Researcher: The target is endoribonuclease YbeY from a Tissierellia bacterium. Its site spans strands, helices and loops, and the binder is an antibody Fv.

Target: MTIYYDGQDKLTPEQKDWIERALETVFRVEGLDQAGEVSISFMDDEAIRQLNLEYRQLDATTDVLSFPQLESLAEAKALDYLFLGDIVINLDQVARQAGEYGHSQARELSYLTVHSLYHLLGFDHLEDDDKQQMRQKEKVIMELLEEI

Starting design: VH: DVQLQESGPSLVKPSQTLSLTCSVTGDVNSNEPWSWIRKFPGNRLEYMGYVASDDYIYYNPSLKSRISITRDTSKNQYYLDLNSVTTEDTATYYCANMRLHYWGQGTLVTVSA VL: DIVLTQSPATLSVTPGNSVSLSCRASQSFIIKLHWYQQKSHESPRLLIKFVAILASGIPSRFSGSGSGTDFTLSINSVETEDFGMYFCQQKRQPRVTFGGGTKLEIK

Predicted starting complex, target first:
Amino acid sequence: MTIYYDGQDKLTPEQKDWIERALETVFRVEGLDQAGEVSISFMDDEAIRQLNLEYRQLDATTDVLSFPQLESLAEAKALDYLFLGDIVINLDQVARQAGEYGHSQARELSYLTVHSLYHLLGFDHLEDDDKQQMRQKEKVIMELLEEI
Amino acid sequence: DVQLQESGPSLVKPSQTLSLTCSVTGDVNSNEPWSWIRKFPGNRLEYMGYVASDDYIYYNPSLKSRISITRDTSKNQYYLDLNSVTTEDTATYYCANMRLHYWGQGTLVTVSA
Amino acid sequence: DIVLTQSPATLSVTPGNSVSLSCRASQSFIIKLHWYQQKSHESPRLLIKFVAILASGIPSRFSGSGSGTDFTLSINSVETEDFGMYFCQQKRQPRVTFGGGTKLEIK
């Protein structure tokens, strides 16, 4: 899986490594072995707020935005090459959340990457049952990343 | 920073193969995919295709029977071959990264008898 | 395929005036739309990414907006260095397409 990074040379090699491990772990757990592409862009509060307004009509900051090209995990498993879509991460929010929860920024980036990947695979959290499924999948991935 | 330079012949005869090289220098990420784009005399841009770091290749369907994009990661060089050219292939050819943020200077290739 | 139609093809403007350049997509799906500038004898330069986000180093007189099928590049108080070609571009991997371009020239 090829990751196309945009705009932020602020990431340490460790942070990129954790993002890449997160993607590999999700693929392994979900039974995805295809090659493919995903883009990850890093923005500040002001930029992601404007993006959220333009695409979701919400004039508010957020920690992440996801733009899927797939509708479901079943579709992903049927394809030979995966075009997952785009992830936009708010680095200002990463720093605040890492400080608030007592985690490294790398751990927080890993969580947001996992969360966004499940959105790109067609999972959502609009209803309570969907929320529980998605959070359980995220929990499994995060526990596996901590064993590394 | 990344720097790109296209090289190859400026004149190609009809029915021949147009062959260009893109050399990438600077802060090169060997996993970065690279694209070829051309601009026709009427200022129309055409995206030709790309080669990804896992050797996935995309060709514009309008070119797919004539185009080949390859790479040599040990040299940080990327290659375009366009077969069976006609005068309609006269254009300025650019290489660029996948996000189209870094572009070469472009090289004009004229197809003429 | 998504077709991007830019209008007008040529726009003549006196420096100091403001202009708007149009890009219309053939489909209403949400488009990852970007804008590029190309001056004479130069390579294209990214101006605006994701409809509205200024690229690094781009002056604030440039702005982008739009949704659905209709997108606009605005230049507030055109400067002499702004003359050249402007292209919109969409990206839905693996497909990449460009608009036909708008030439901004001195009146």
């Amino acid at each position: 899986m090829t990751i196309y990074y945009d705009g932020q040379d602020k990431l340490t090699p460790e942070q990129k490594d954790w993002i890449e491990r997160a993607l590999e772990t999700v693929f392994r757990v979900e039974g995805l072995d295809q090659a493919g592409e995903v883009s990850i862009s890093f923005m500040d509060d002001e930029a992601i707020r404007q993006l959220n307004l333009e695409y979701r009509q919400l004039d508010a900051t957020t920690d992440v935005l996801s733009f899927p090209q797939l509708e479901s995990l079943a579709e992903a498993k049927a394809l030979d090459y995966l075009f997952l879509g785009d992830i936009v991460i708010n680095l200002d929010q990463v720093a605040r959340q890492a400080g608030e929860y007592g985690h490294s920024q790398a751990r927080e980036l890993s969580y947001l990457t996992v969360h966004s990947l499940y959105h790109l695979l067609g999972f959502d959290h609009l209803e309570d049952d969907d929320k529980q499924q998605m959070r359980q999948k995220e929990k499994v991935i995060m526990e596996l990343l901590e064993e590394i | 920073d990344v720097q790109l330079q296209e090289s190859g012949p400026s004149l190609v005869k009809p029915s021949q193969t147009l062959s260009l090289t893109c050399s990438v220098t600077g802060d090169v990420n060997s996993n970065e995919p690279w694209s070829w784009i051309r601009k026709f005399p009427g200022n129309r841009l055409e995206y030709m295709g790309y080669v990804a770091s896992d050797d996935y290749i995309y060709y514009n369907p309008s070119l797919k029977s004539r185009i080949s994009i390859t790479r040599d990661t040990s040299k940080n060089q990327y290659y375009l071959d366009l077969n069976s050219v006609t005068t309609e292939d006269t254009a300025t050819y650019y290489c660029a990264n996948m996000r189209l943020h870094y572009w070469g200077q472009g090289t004009l290739v004229t197809v003429s008898a | 395929d998504i077709v991007l139609t830019q209008s007008p093809a040529t726009l003549s403007v006196t420096p100091g005036n403001s202009v708007s350049l149009s890009c219309r997509a053939s489909q209403s799906f949400i488009i990852k739309l970007h804008w590029y500038q190309q001056k004479s004898h130069e390579s294209p330069r990214l101006l605006i990414k994701f409809v509205a986000i200024l690229a690094s180093g781009i002056p604030s007189r440039f702005s982008g907006s739009g949704s659905g099928t209709d997108f606009t590049l605005s230049i507030n108080s055109v400067e002499t260095e702004d003359f050249g070609m402007y292209f919109c571009q969409q990206k839905r991997q693996p497909r990449v397409t460009f608009g036909g371009g708008t030439k901004l020239e001195i009146k």

Modeller: Every structure and outcome here is a computed view of the interface, not a laboratory result. HC and LC mark the binder's heavy and light chain residues, numbered sequentially along each chain; unmarked residues are the target's. The reference is the best design so far.

Researcher: Is HC Tyr50 to Arg, with LC Pro94 to Met, deleterious to binding?

Modeller: Yes, it is predicted to be highly deleterious. In the reference, HC Tyr50 in CDR-H2 hydrogen-bonds to Glu37, and LC Pro94 in CDR-L3 rests against Phe83. Arginine could in principle pair with glutamate, but this variant cannot be placed reliably, so its contacts are unknown.

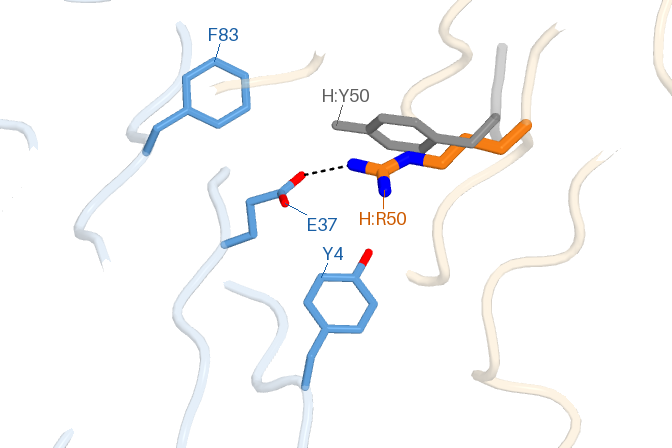
HC Tyr50 to Arg, with the old side chain gray, the new one orange, and target Tyr4, Glu37 and Phe83 blue. In every panel, a dashed line is a polar contact in that particular model; the text follows the consensus of the predictions, so the two can differ.

Researcher: Is the LC Phe50 to Gln variant a stronger or weaker binder than the reference?

Modeller: Much weaker, by prediction. This CDR-L2 ring lies against Met43 and Leu51, and with glutamine the binding geometry becomes uncertain. A polar amide probably suits that hydrophobic patch poorly.

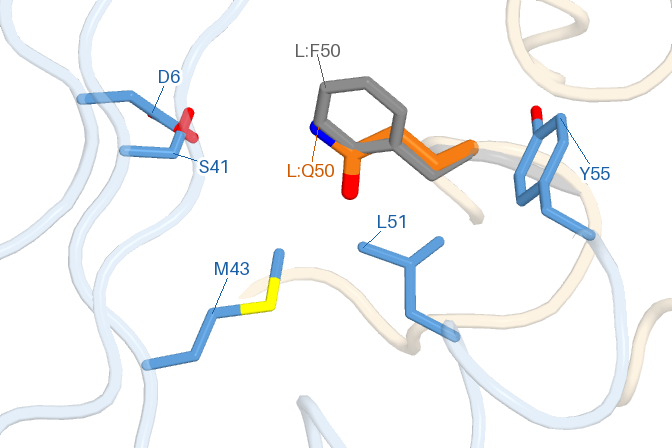
LC Phe50 to Gln, overlaid on the reference pose, with target Asp6, Ser41, Met43, Leu51 and Tyr55.

Researcher: What is your verdict on HC Pro33 to Asp, HC Tyr50 to Val, HC Tyr56 to Phe and LC Ile31 to Val?

Modeller: Very unfavourable; predicted binding drops sharply. The original residues contact Tyr4, Glu37, the Tyr81/Phe83 pair and Tyr55, respectively. No dependable arrangement emerges afterwards, and this variant cannot separate the four effects.

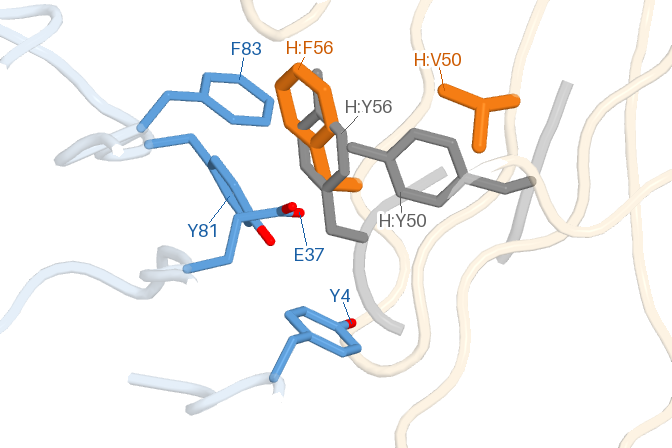
HC Tyr56 to Phe and HC Tyr50 to Val, with target Tyr4, Glu37, Tyr81 and Phe83.

Researcher: Is HC Arg99 to His deleterious?

Modeller: No, it is predicted to be advantageous, and enters the reference. In CDR-H3, arginine hydrogen-bonds to the Tyr5 backbone and lies along Tyr5 and Asp6. Histidine sits against Tyr4 instead, suggesting that a compact ring fits better beside this aromatic residue.

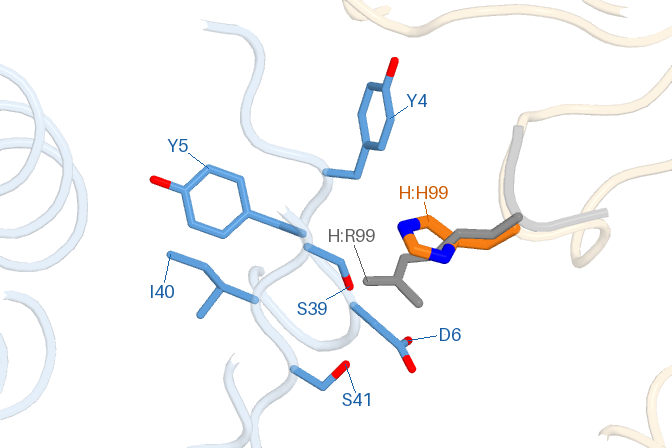
HC Arg99 to His, with target Tyr4, Tyr5 and Asp6.

Researcher: Does HC Met98 to His give a stronger or weaker binder?

Modeller: Stronger in the prediction, so it is kept. This neighbouring position retains its Tyr4 contact and adds a hydrogen bond to Glu37. Histidine's ability to both pack and donate a hydrogen bond may explain the gain.

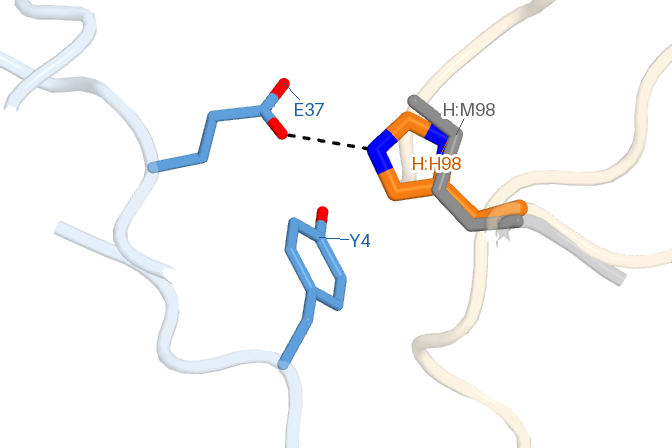
HC Met98 to His, with target Tyr4 and Glu37.

Researcher: How would you judge HC Tyr56 to Phe with LC Lys32 to Leu?

Modeller: Favourable; modelled binding rises, and both carry forward. HC Phe56 still meets Tyr81 and Phe83 without the hydroxyl. In CDR-L1, leucine gives up lysine's salt bridge to Asp86 but nestles against Tyr55, Phe67 and Asp86, while LC Phe50 gains Val88. Covering aromatic surface may outweigh the charge pair, though neither change is isolated.

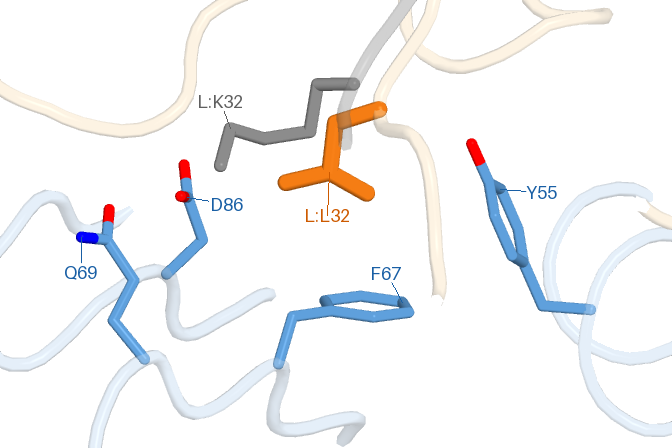
LC Lys32 to Leu, with target Tyr55, Phe67, Gln69 and Asp86.

Researcher: Is HC Ala52 to Asn with LC Ile53 to Val deleterious?

Modeller: No, it is predicted to be neutral, so the reference stands. Where alanine only grazes Tyr4, asparagine hydrogen-bonds to Tyr4 and Tyr81. However, the shorter LC Val53 loses Gln50, HC Asp54 trades Tyr81 for Thr2, and HC His98 loses its Glu37 bond. Gains and losses may cancel.

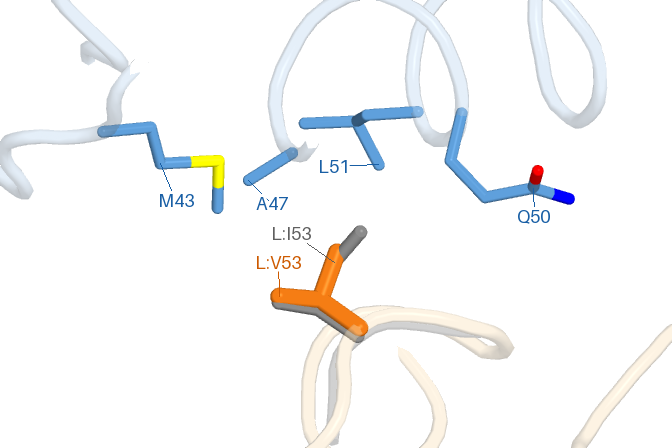
LC Ile53 to Val, with target Met43, Ala47, Gln50 and Leu51.

Researcher: Is HC Tyr50 to Val alone stronger or weaker than the reference?

Modeller: Far weaker, as modelled. The Glu37 hydrogen bond disappears, and valine finds no lasting contact. HC Asp54 also leaves Tyr81, and HC His98 leaves Tyr4. Tyrosine's reach and hydroxyl seem to support this region.

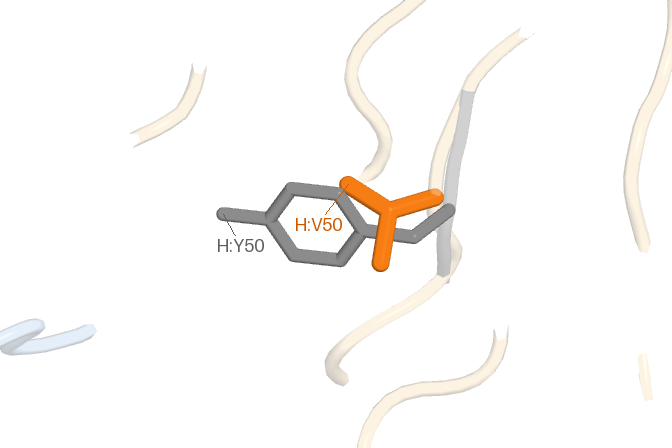
HC Tyr50 to Val, with the reference binder overlaid on the variant's pose.

Researcher: What verdict would you give HC Tyr58 to Leu?

Modeller: Very unfavourable; computed binding falls steeply. Tyrosine has no consistent target contact, whereas leucine reaches Phe83. Yet HC Asp54 loses Tyr81 and LC Gln93 loses its Glu37 bond, so the tyrosine may act indirectly, bracing nearby loops.

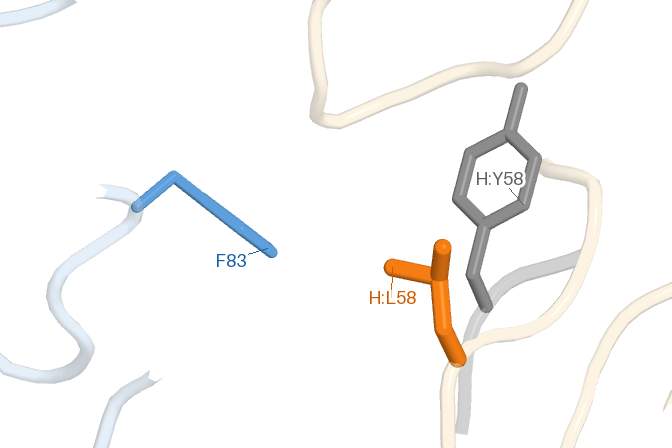
HC Tyr58 to Leu, with target Phe83.

Researcher: Is it deleterious to combine HC Tyr50 to His, HC Phe56 to Asn, LC Phe50 to Asn and LC Val51 to Ile?

Modeller: Yes, severely so in the prediction, with no trustworthy pose. The reference's three aromatics engage Glu37, the Tyr81/Phe83 pair and the Met43 patch, while LC Val51 touches Glu54 and Tyr55. Losing large rings is a plausible cause, but blame cannot be assigned.

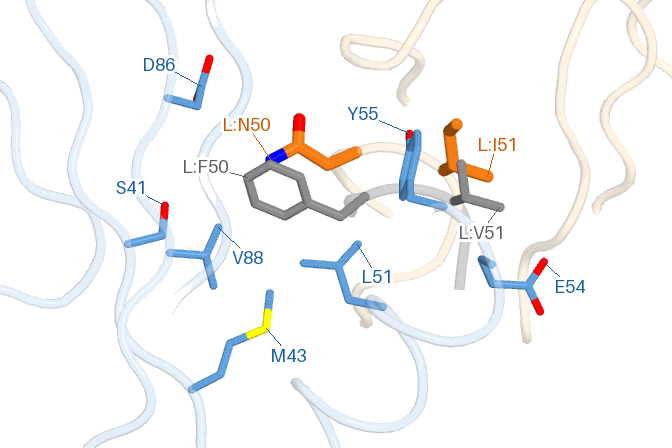
LC Phe50 to Asn and LC Val51 to Ile, overlaid on the reference pose, with target Met43, Leu51, Glu54, Tyr55 and Val88.

Researcher: Do HC Ala52 to Asn, LC Phe29 to Val, LC Ile31 to Val and LC Ala52 to Val make a stronger or weaker binder?

Modeller: A stronger one, by prediction, and all four join the reference. LC Val31 replaces a backbone hydrogen bond to Tyr55 with packing against Leu51, Glu54, Tyr55 and Phe67. LC Val52 adds Leu51 to its Gln50 and Glu54 contacts, while LC position 29 has no stable contact either way.

HC Asn52 again bonds to Tyr4 and Tyr81, with the same shifts at HC Asp54 and HC His98, and LC Arg92 gains bonds to Pro68 and Gln69. A closer fit against the helix may help, but no single change earns the credit.

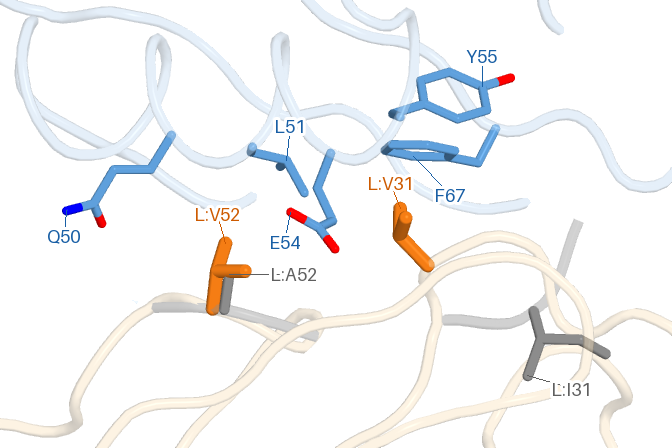
LC Ala52 to Val and LC Ile31 to Val, with target Gln50, Leu51, Glu54, Tyr55 and Phe67.

Researcher: What is your verdict on LC Lys91 to Arg?

Modeller: Neutral; predicted binding is flat, and lysine stays. Both positive side chains merely brush Gln69 from CDR-L3. Contacts gained elsewhere, including a bond from HC His99 to Ser39, bring no evident benefit.

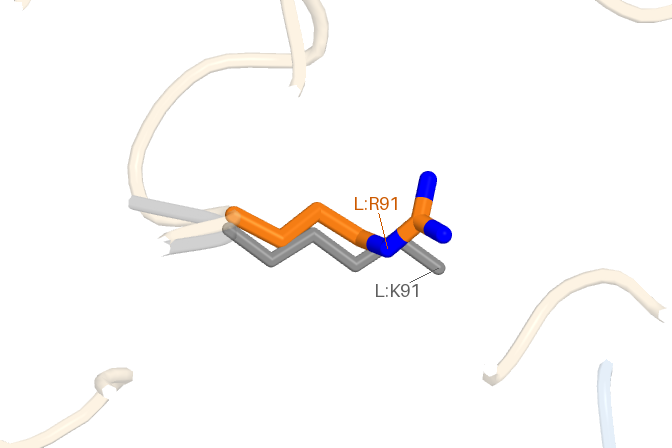
LC Lys91 to Arg, with no target residue near enough to draw.

Researcher: Is HC Asn52 to Ala with HC His99 to Arg deleterious?

Modeller: Yes, it is predicted to be deleterious, so neither reversal is kept. Alanine forfeits the Tyr4 and Tyr81 hydrogen bonds. Arginine gains a salt bridge to Asp6 but loses histidine's packing and backbone bond with Tyr4. Engaging Tyr4 appears to matter more than pairing charges.

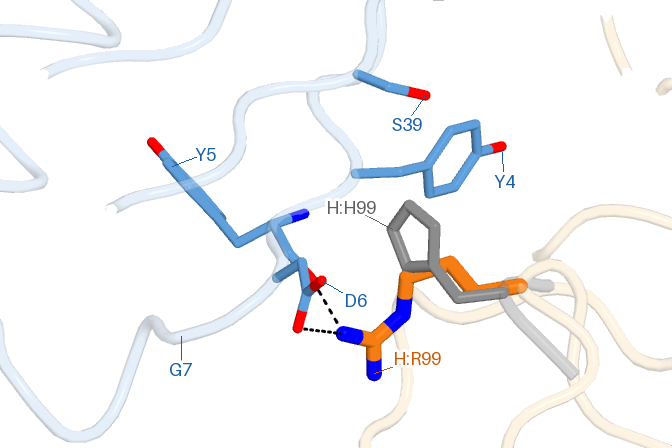
HC His99 to Arg, with target Tyr4, Tyr5 and Asp6.

Researcher: Is a variant with HC Ser30 to Thr, HC Phe56 to Ile, HC His101 to Lys and LC Pro94 to Leu stronger or weaker?

Modeller: It is expected to be much weaker. HC Thr30 loses serine's hydrogen bond to Gln8, and HC Lys101 loses histidine's Asp6 contact. HC Ile56 only skims Ala35 and Tyr81, where the ring covers Tyr81 and Phe83. LC Leu94 keeps Phe83 and adds Tyr81, but HC Asn52 loses both tyrosine bonds. Several losses probably add up.

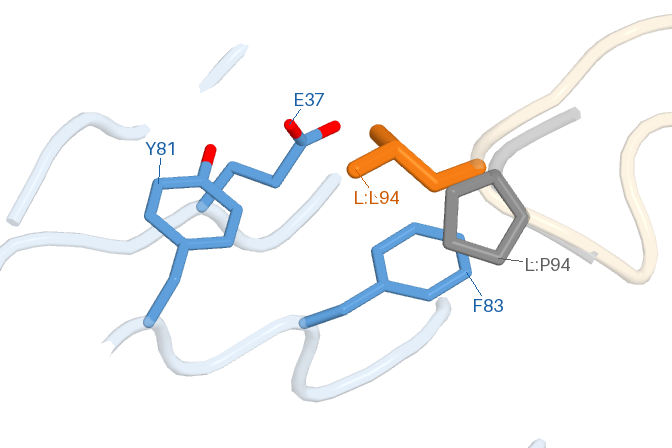
LC Pro94 to Leu, with target Glu37, Tyr81 and Phe83.

Researcher: How would you judge HC Glu32 to Asp?

Modeller: Neutral; modelled binding is about level, and the reference stays. This CDR-H1 glutamate hardly reaches Tyr4, and aspartate keeps the charge without a persistent contact, so there seems little to lose.

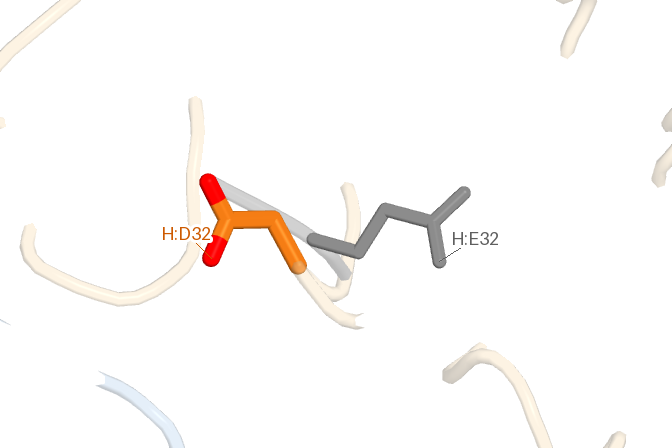
HC Glu32 to Asp, with no target residue near enough to draw.

Researcher: Is it deleterious to combine HC Asn52 to Ser, HC His99 to Tyr, LC Phe50 to Gln and LC Pro94 to Phe?

Modeller: Yes, strongly deleterious in the prediction, and its placement is unresolved. The replaced residues engage Tyr4, Tyr81, Phe83 and the Met43 patch. LC Phe50 to Gln is damaging alone in the starting design and may suffice here, though the others could contribute.

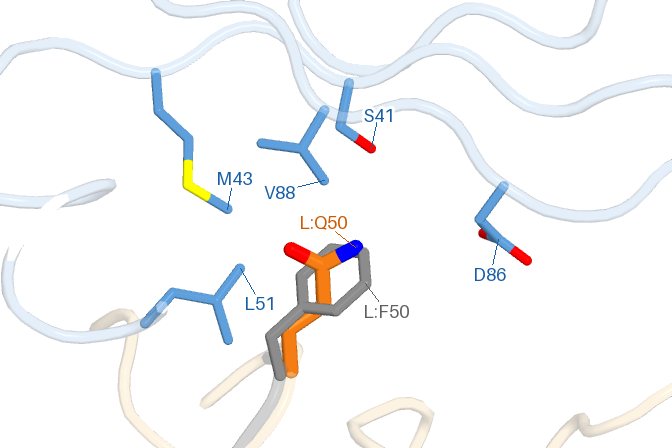
LC Phe50 to Gln, overlaid on the reference pose, with target Ser41, Met43, Leu51, Asp86 and Val88.

Researcher: Which design is best overall?

Modeller: The one carrying HC Asn52, HC Phe56, HC His98, HC His99, LC Val29, LC Val31, LC Leu32 and LC Val52. Its interface is confidently modelled, and its predicted binding is far better than the starting design's.

Final design: VH: DVQLQESGPSLVKPSQTLSLTCSVTGDVNSNEPWSWIRKFPGNRLEYMGYVNSDDFIYYNPSLKSRISITRDTSKNQYYLDLNSVTTEDTATYYCANHHLHYWGQGTLVTVSA VL: DIVLTQSPATLSVTPGNSVSLSCRASQSVIVLLHWYQQKSHESPRLLIKFVVILASGIPSRFSGSGSGTDFTLSINSVETEDFGMYFCQQKRQPRVTFGGGTKLEIK

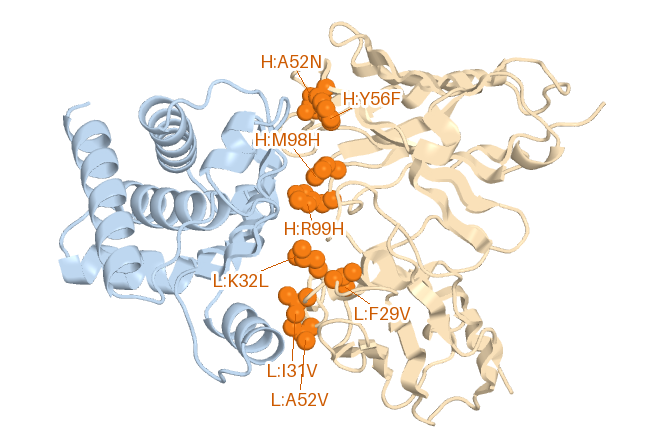
The final complex, with the target pale blue, the binder pale orange and changed side chains as orange spheres.

Researcher: What does this target want from a binder?

Modeller: The predictions favour an aromatic LC Phe50 against Met43, Leu51 and Val88, and HC Tyr50 reaching Glu37. They favour histidines at HC 98 and HC 99 around Tyr4, each supported by a single change.

With less certainty, because the changes come in groups, they favour aliphatic side chains at LC 31, LC 32 and LC 52 across Leu51, Tyr55 and Phe67, a ring at HC 56 against Tyr81 and Phe83, and a hydrogen-bonding asparagine at HC 52.

They argue against polar amides at LC 50, shrinking HC Tyr50, and swapping HC Tyr58 for leucine, even though that tyrosine looks idle. Nor do they favour keeping salt bridges from HC 99 or LC 32 at the expense of packing against the target's aromatic rings.